# Mutations in a nanobody directed at a Knr4/Smi1-like protein

The nanobody (VHH) covered a chemically mixed surface of a Knr4/Smi1-like domain-containing protein from *Sorangium cellulosum*, made up of acidic loops, a hydrophobic loop and arginine-bearing strands. All structures and binding effects described here were computed, and none was measured.

Target sequence: MERAEQALKCKLHPLHRRLLQEVGNGGFGPANGLIGLPGGKVDDDGRSVVELREQLFADPTGAGVPAQVVPLCDWGSGTWSCVDEDTGHVLMLDETGLTDTQISLHDWMADWVNGVLLAERLFTFEERSGINPFTKTPMIARLRSRPIGVPYRGRTS

Starting nanobody: QVQLQESGGGLVQAGGSLRLSCTASGRGYSINIMGWFRQAPGKEREFVATVFWKSGSTDYADSVKGRFTISRDNAKNTVYLQMNSLKPEDTAVYYCAAEATDIFDRRGIGIYWGQGTQVTVSS

Structure prediction before any mutation:
Amino acid sequence: MERAEQALKCKLHPLHRRLLQEVGNGGFGPANGLIGLPGGKVDDDGRSVVELREQLFADPTGAGVPAQVVPLCDWGSGTWSCVDEDTGHVLMLDETGLTDTQISLHDWMADWVNGVLLAERLFTFEERSGINPFTKTPMIARLRSRPIGVPYRGRTS
Amino acid sequence: QVQLQESGGGLVQAGGSLRLSCTASGRGYSINIMGWFRQAPGKEREFVATVFWKSGSTDYADSVKGRFTISRDNAKNTVYLQMNSLKPEDTAVYYCAAEATDIFDRRGIGIYWGQGTQVTVSS
């Protein structure tokens, strides 16, 4: 644990630390499961949260992103759940930046444990009627759109 | 979202061959079908070939049967169109298309299109 926090240059939120130590070093939770610290569950590209954060926030577009933000899980399509390790708020990262869901890590995990369909709480969806060009039959396309929440501004008080 | 990137278009003499490629990118989806459509100037977009991703089953427009072959590489999320014995009538913009389902929203089915690649067959 201490080596991972040293590499991240932040302390994990108490609940995040307990999840990784007491339940498992990733591999459980929403989406395809939490990404672990080194030695635990990796993402599809073989990255722990240490490598993943470096890559997600190393780009010039990530300038000013607070060091306390650590990835939680991969929703695909360029979207991740993250946590503000100081506040315990769940954030969503996509191409437009960070969105504060205003959902605590506790409630985010509780929703998952209770079988809530978290994607429907985390994203808006757009539906469009049309003709499937492969089958020539009517269909309703349903696509994930934007994360639900407010722009993340980092720590305020 | 699924993004599709075509390549391999160009200018070729009648009787020649071209190979088109289309790579699907973006995690969080499961591809159901990929295929190719084409649109000649002043005409409607028409079906060319399709492959069902899981089974590998293929289908072709009558106008290209025996000349075109669709294939896939599941590991690379890539579909190919081998176009042989090309005719001037094959001149069109070729579009890659995919039907995919969001793996975190089972109702999340969508149709995705590439930007198109020009194929010109000179006589």

Numbering is sequential along each chain rather than by an antibody scheme. Target residues are labelled as such, and all others belong to the nanobody. Each variant was made from, and compared with, the current lead, initially the starting design.

## K54R/G108T

K54R/G108T ranked worse than the starting design. Position 54 in CDR2 made no stable contact with either side chain. In CDR3, T108 added a hydrogen bond to target R142 and contact with target L143, but R107 lost its packing against target R142, which may have offset the gain.

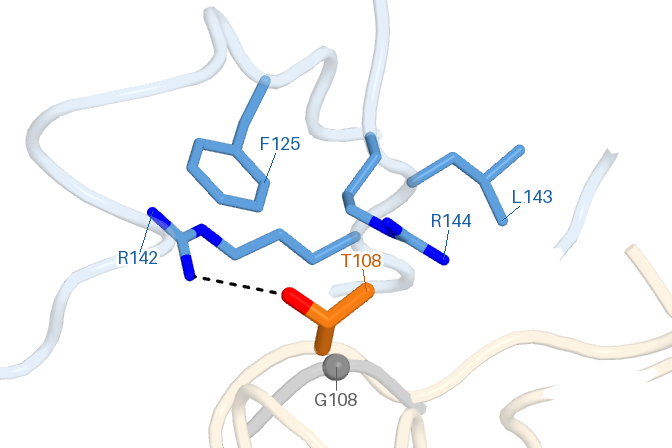
G108T near target F125, R142, L143 and R144, with the old side chain gray, the new one orange and target residues blue. Throughout, dashed lines are the polar contacts of just the one model drawn; the description keeps to bonds found in a majority of the models.

## R27Y/E99Y

R27Y/E99Y was predicted to destabilize the complex greatly, and the pose changed. R27 in CDR1 had formed salt bridges with target D45 and D74, whereas the uncharged tyrosine lay against target P30 and A31. In CDR3, Y99 gave up the glutamate's hydrogen bond to target N32's distant counterpart, target N132, and took up hydrophobic contacts. Either polar loss could have dislodged the nanobody.

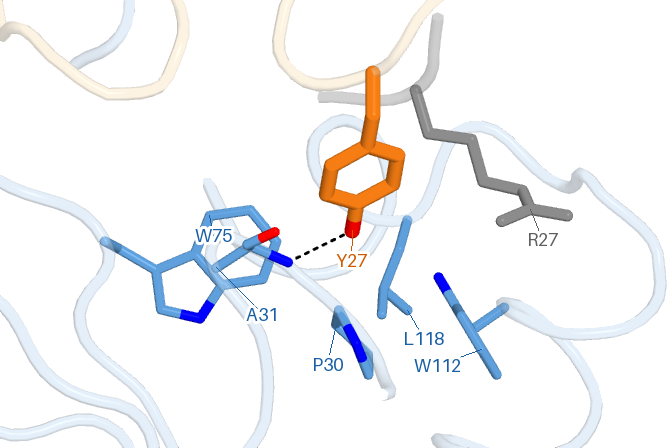
R27Y near target P30, A31 and W75, with the old binder laid onto the new pose.

## G28K/A98S

G28K/A98S was a better predicted binder and became the current lead. Where glycine had only grazed the surface, K28 in CDR1 formed a salt bridge with target D44, hydrogen-bonded to target N32 and lay along target D74, W75 and G76. S98 in CDR3, like the alanine, just brushed target F134. Placing a cation in this acidic region probably outweighed R27's lost bonds to target D74 and S77, although G28K was not tested alone.

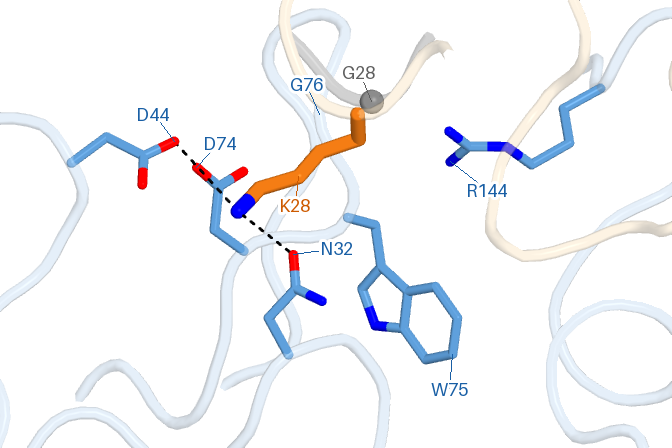
G28K among target N32, D44, D74, W75 and G76.

## I33P/G108T

I33P/G108T came out behind in the prediction. Proline preserved the CDR1 contact with target F134. T108 reached target L143 without hydrogen-bonding to target R142, while D102 and D105 lost packing against target R144, F125 and R142. The new contact may not have repaid these losses.

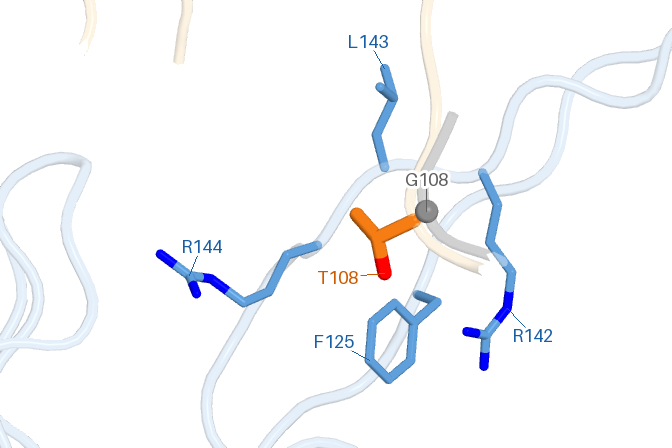
G108T beside target F125, R142, L143 and R144.

## R27K/Y112G

R27K/Y112G ranked far worse. Lysine kept the charge at position 27 but not the salt bridge to target D45, perhaps for lack of arginine's reach. G112 in CDR3 lost a light contact with target L143, and the hydrogen bonds from Q1 to target S77 and from K28 to target N32 also disappeared.

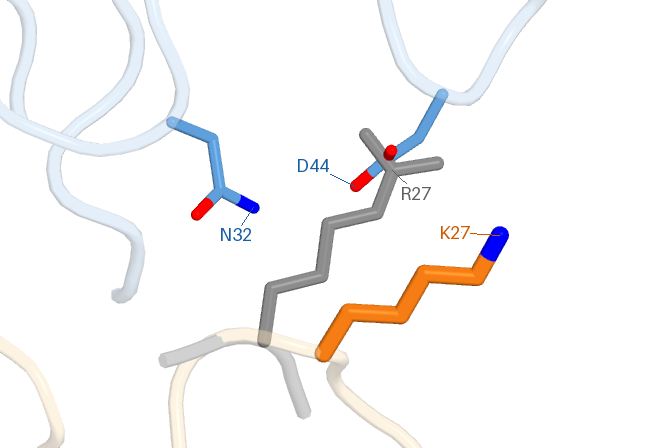
R27K near target N32 and D44, with the old binder laid onto the new pose.

## R106P/G108T

R106P/G108T was predicted to stabilize the complex, and both mutations were carried forward. T108 hydrogen-bonded to target R142 and rested against target F125 and L143. P106, like the arginine, only skimmed target L117. Since G108T had been part of losing variants before, proline may have helped by stiffening CDR3 in a shape that suited the threonine.

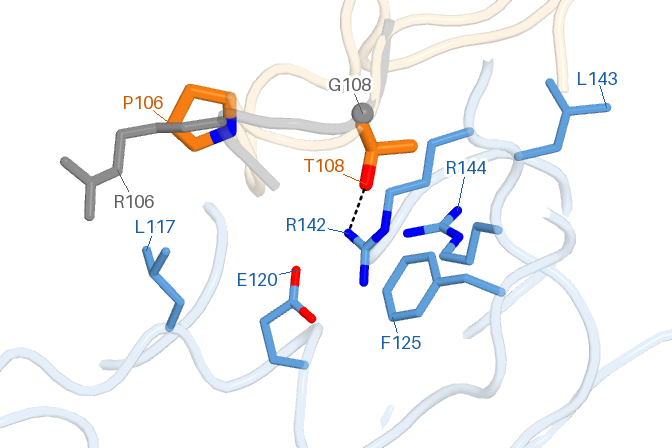
R106P and G108T with target L117, F125, R142 and L143.

## D105P/G110D

D105P/G110D was a much poorer predicted binder. In CDR3, proline removed the salt bridge from D105 to target R142, while D110 made a new one to target R128. T108 also lost its hydrogen bond to target R142, and K28 its bond to target N32. The new ion pair apparently could not replace this network.

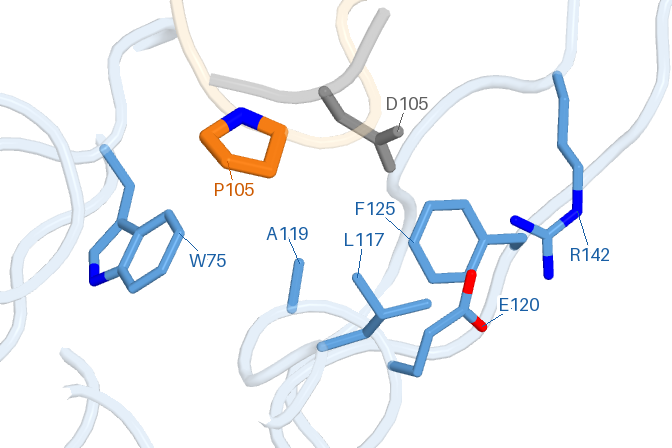
D105P near target W75, A119, E120 and R142.

## I111F/Y112F

The prediction put I111F/Y112F far behind. F111 in CDR3 kept the isoleucine's contacts with target P133, F134 and M139 and extended to target N132 and A141. F112 still met target L143, but K28 lost its hydrogen bond to target N32. The contacts explained little of the drop, though crowding at 111 or the missing hydroxyl at 112 were possible causes.

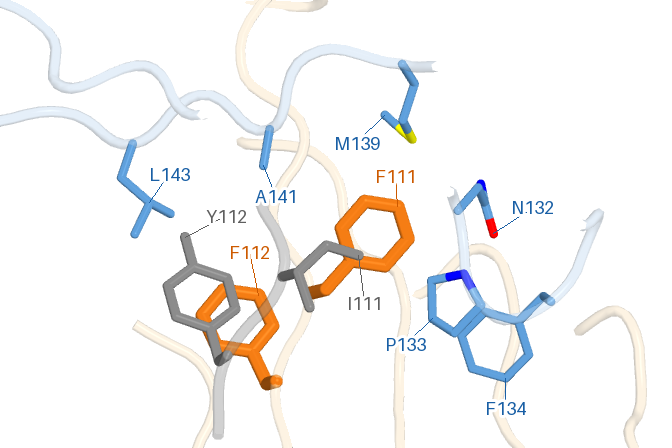
I111F and Y112F against target P133, F134, M139 and L143.

## D102T/R107N

D102T/R107N was predicted to be deleterious. Neutral T102 in CDR3 could not keep the salt bridge to target R144, and D105 lost its own to target R142. Position 107 made only glancing contacts before and after, so weaker pairing with the target's arginines seemed the likelier cause.

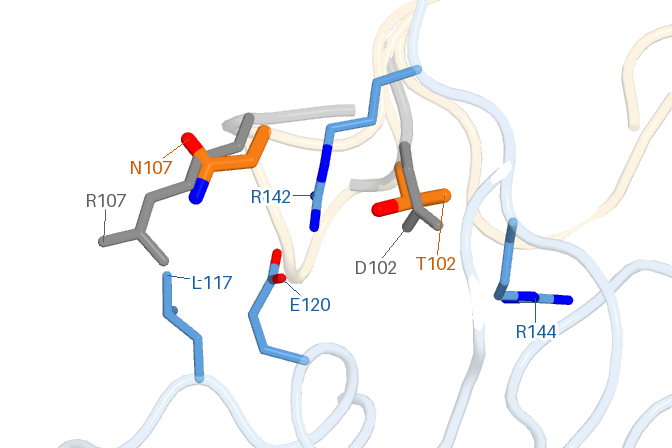
D102T and R107N with target L117, E120, R142 and R144.

## M34L/F104D

M34L/F104D ranked much worse. Position 34 in CDR1 stayed marginal to target F134. In CDR3, F104 had nestled against target A31, N32 and W75, and the aspartate kept part of this contact while hydrogen-bonding to the backbone of target A31. Burying a charge in place of an aromatic ring was probably costly. The bonds from R27 to target D45 and from T108 to target R142 were lost too.

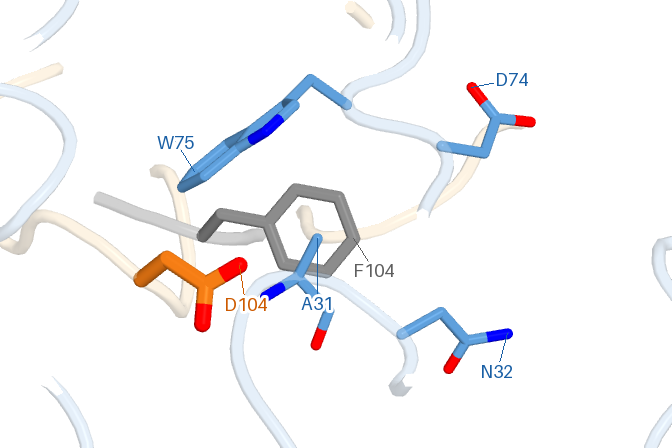
F104D beside target A31, N32, D74 and W75.

## I33D/G110F

I33D/G110F was predicted to be strongly destabilizing. D33 set a carboxylate against hydrophobic target F134, a poor replacement for isoleucine in chemical terms. F110 gained contact with target A141 and L143, but its bulk may have displaced T108, which lost its hydrogen bond to target R142.

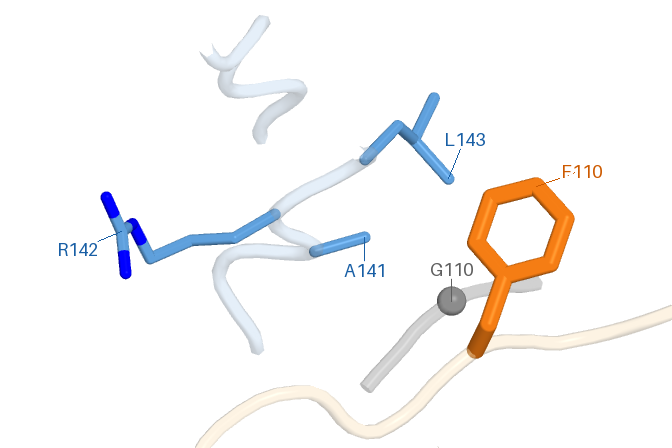
G110F next to target A141, R142 and L143.

## I33P/G110N

I33P/G110N came out ahead in the prediction and became the current lead. P33 kept a nonpolar contact with target F134, which T50 in CDR2 now also reached. N110 lightly touched target R128 and A141 through L143, while Y112 eased away from target L143. These small shifts did not clearly explain the gain, and I33P had earlier been part of a losing pair.

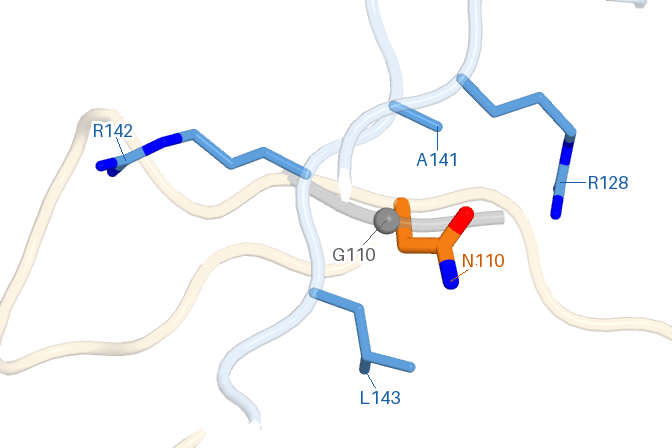
G110N near target R128, A141, R142 and L143.

## I103T/T108G

I103T/T108G was a poorer predicted binder. Restoring glycine at 108 removed the hydrogen bond to target R142 and the packing against target L143, and T103 in CDR3 lost a faint contact with target N32. This was consistent with a useful role for T108 alongside P106, without isolating it.

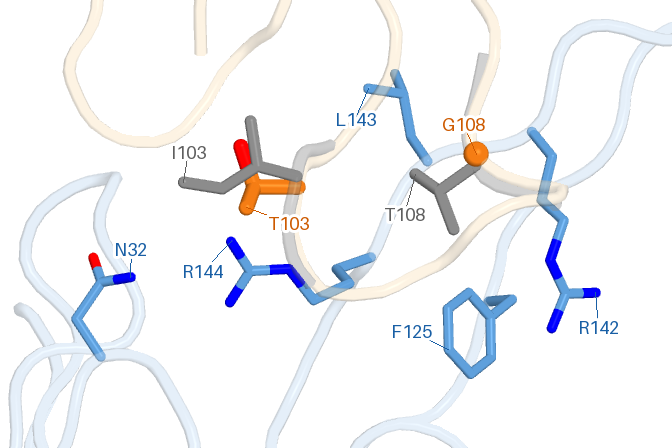
I103T and T108G with target N32, F125, R142 and L143.

## P106G/Y112F

P106G/Y112F ranked far below the current lead, although both positions had only skimmed the target. Glycine may have loosened CDR3, since D105 drew away from target A119 and E120. K28 also lost its hydrogen bond to target N32. Every variant replacing Y112 had fared badly, so the tyrosine may have mattered in ways its contacts did not reveal.

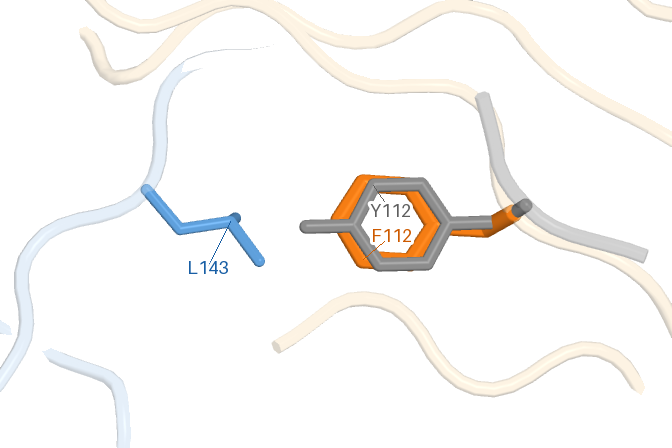
Y112F beside target L143.

## T50A/R107L

T50A/R107L was predicted to be neutral and was not kept. Alanine maintained the contact with target F134. In the current lead, R107 formed a salt bridge with target E120 but sat close to the like charge of target R142. Leucine removed both interactions and lay against target L117 and E120, plausibly an even trade.

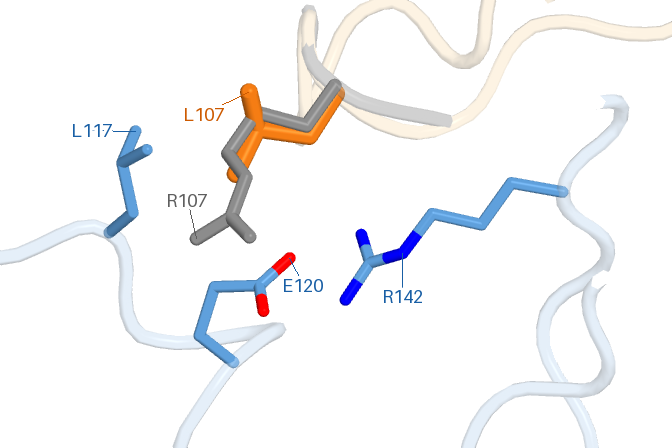
R107L among target L117, E120 and R142.

## S98T/I109F

S98T/I109F ranked about level with the current lead, which was retained. Position 98 remained peripheral to target F134. F109 in CDR3 added contact with target M139 and kept the main-chain hydrogen bond to target R142, an interaction that needs no particular side chain and may explain the tolerance.

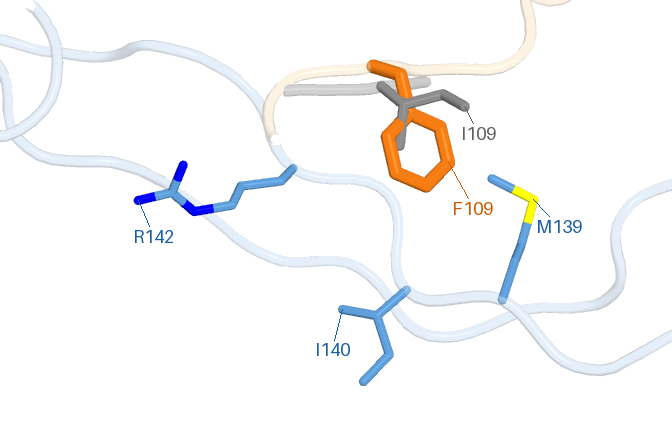
I109F along target M139, I140 and R142.

## D105E/R107L

D105E/R107L came out behind in the prediction. E105 retained the salt bridge to target R142 and reached target F125, but stayed near the negative charge of target E120. L107 could not pair with that glutamate and made little contact. Because R107L had been tolerated with T50A, the longer acid, or its combination with leucine, was the likelier problem.

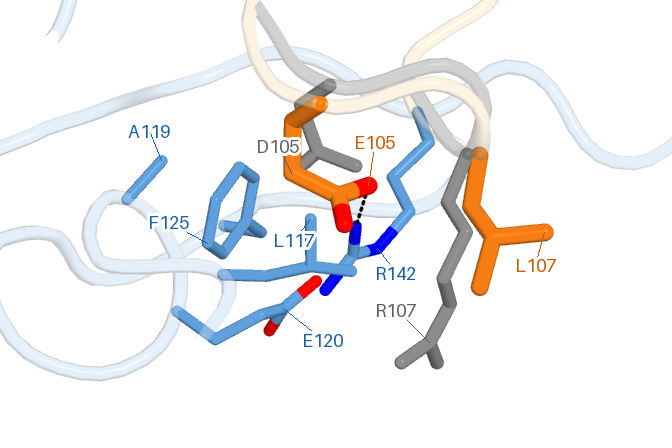
D105E and R107L with target A119, E120, F125 and R142.

## The resulting design and the target's preferences

The best design overall carried G28K/I33P/A98S/R106P/G108T/G110N. It ranked far better than the start, and its interface was predicted with confidence.

Final nanobody: QVQLQESGGGLVQAGGSLRLSCTASGRKYSINPMGWFRQAPGKEREFVATVFWKSGSTDYADSVKGRFTISRDNAKNTVYLQMNSLKPEDTAVYYCASEATDIFDPRTINIYWGQGTQVTVSS

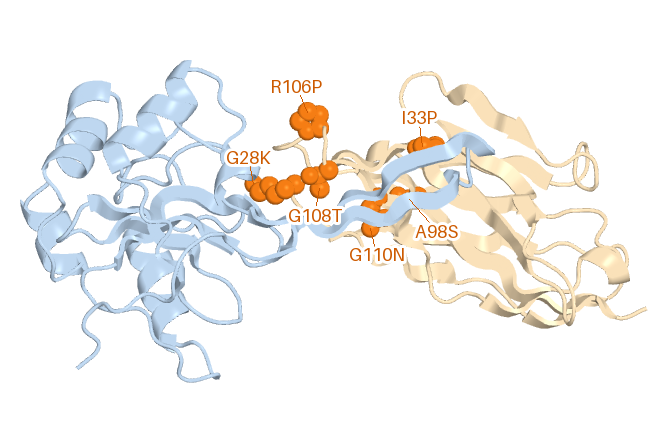
The whole final complex, with the target pale blue, the binder pale orange and side chains that differ from the start as orange spheres.

Because mutations came in pairs, individual preferences remained inferences. The predictions favored long cationic side chains in CDR1, with R27 facing target D45 and K28 facing target D44 and N32. They favored an aromatic F104 against target A31 and W75, and largely nonpolar cover for target P133 and F134 from P33, F37, A97, I111 and W113, with E99 hydrogen-bonding to target N132.

Along target R142 to R144, the predictions favored short acids at 102 and 105, the main-chain bond from 109, and T108 supported by P106. A modest, neutral asparagine suited position 110, and Y112 was best left in place. Positions 50, 98, 107 and 109 appeared to allow some variation.

The predictions argued against replacing R27, removing the acids that paired with the target's arginines, putting aspartate at the hydrophobic positions 33 and 104, adding aromatic bulk at 99, 110 or 111, and placing glycine at 106. Extra contacts often accompanied a poorer predicted binder when existing salt bridges or hydrogen bonds were lost.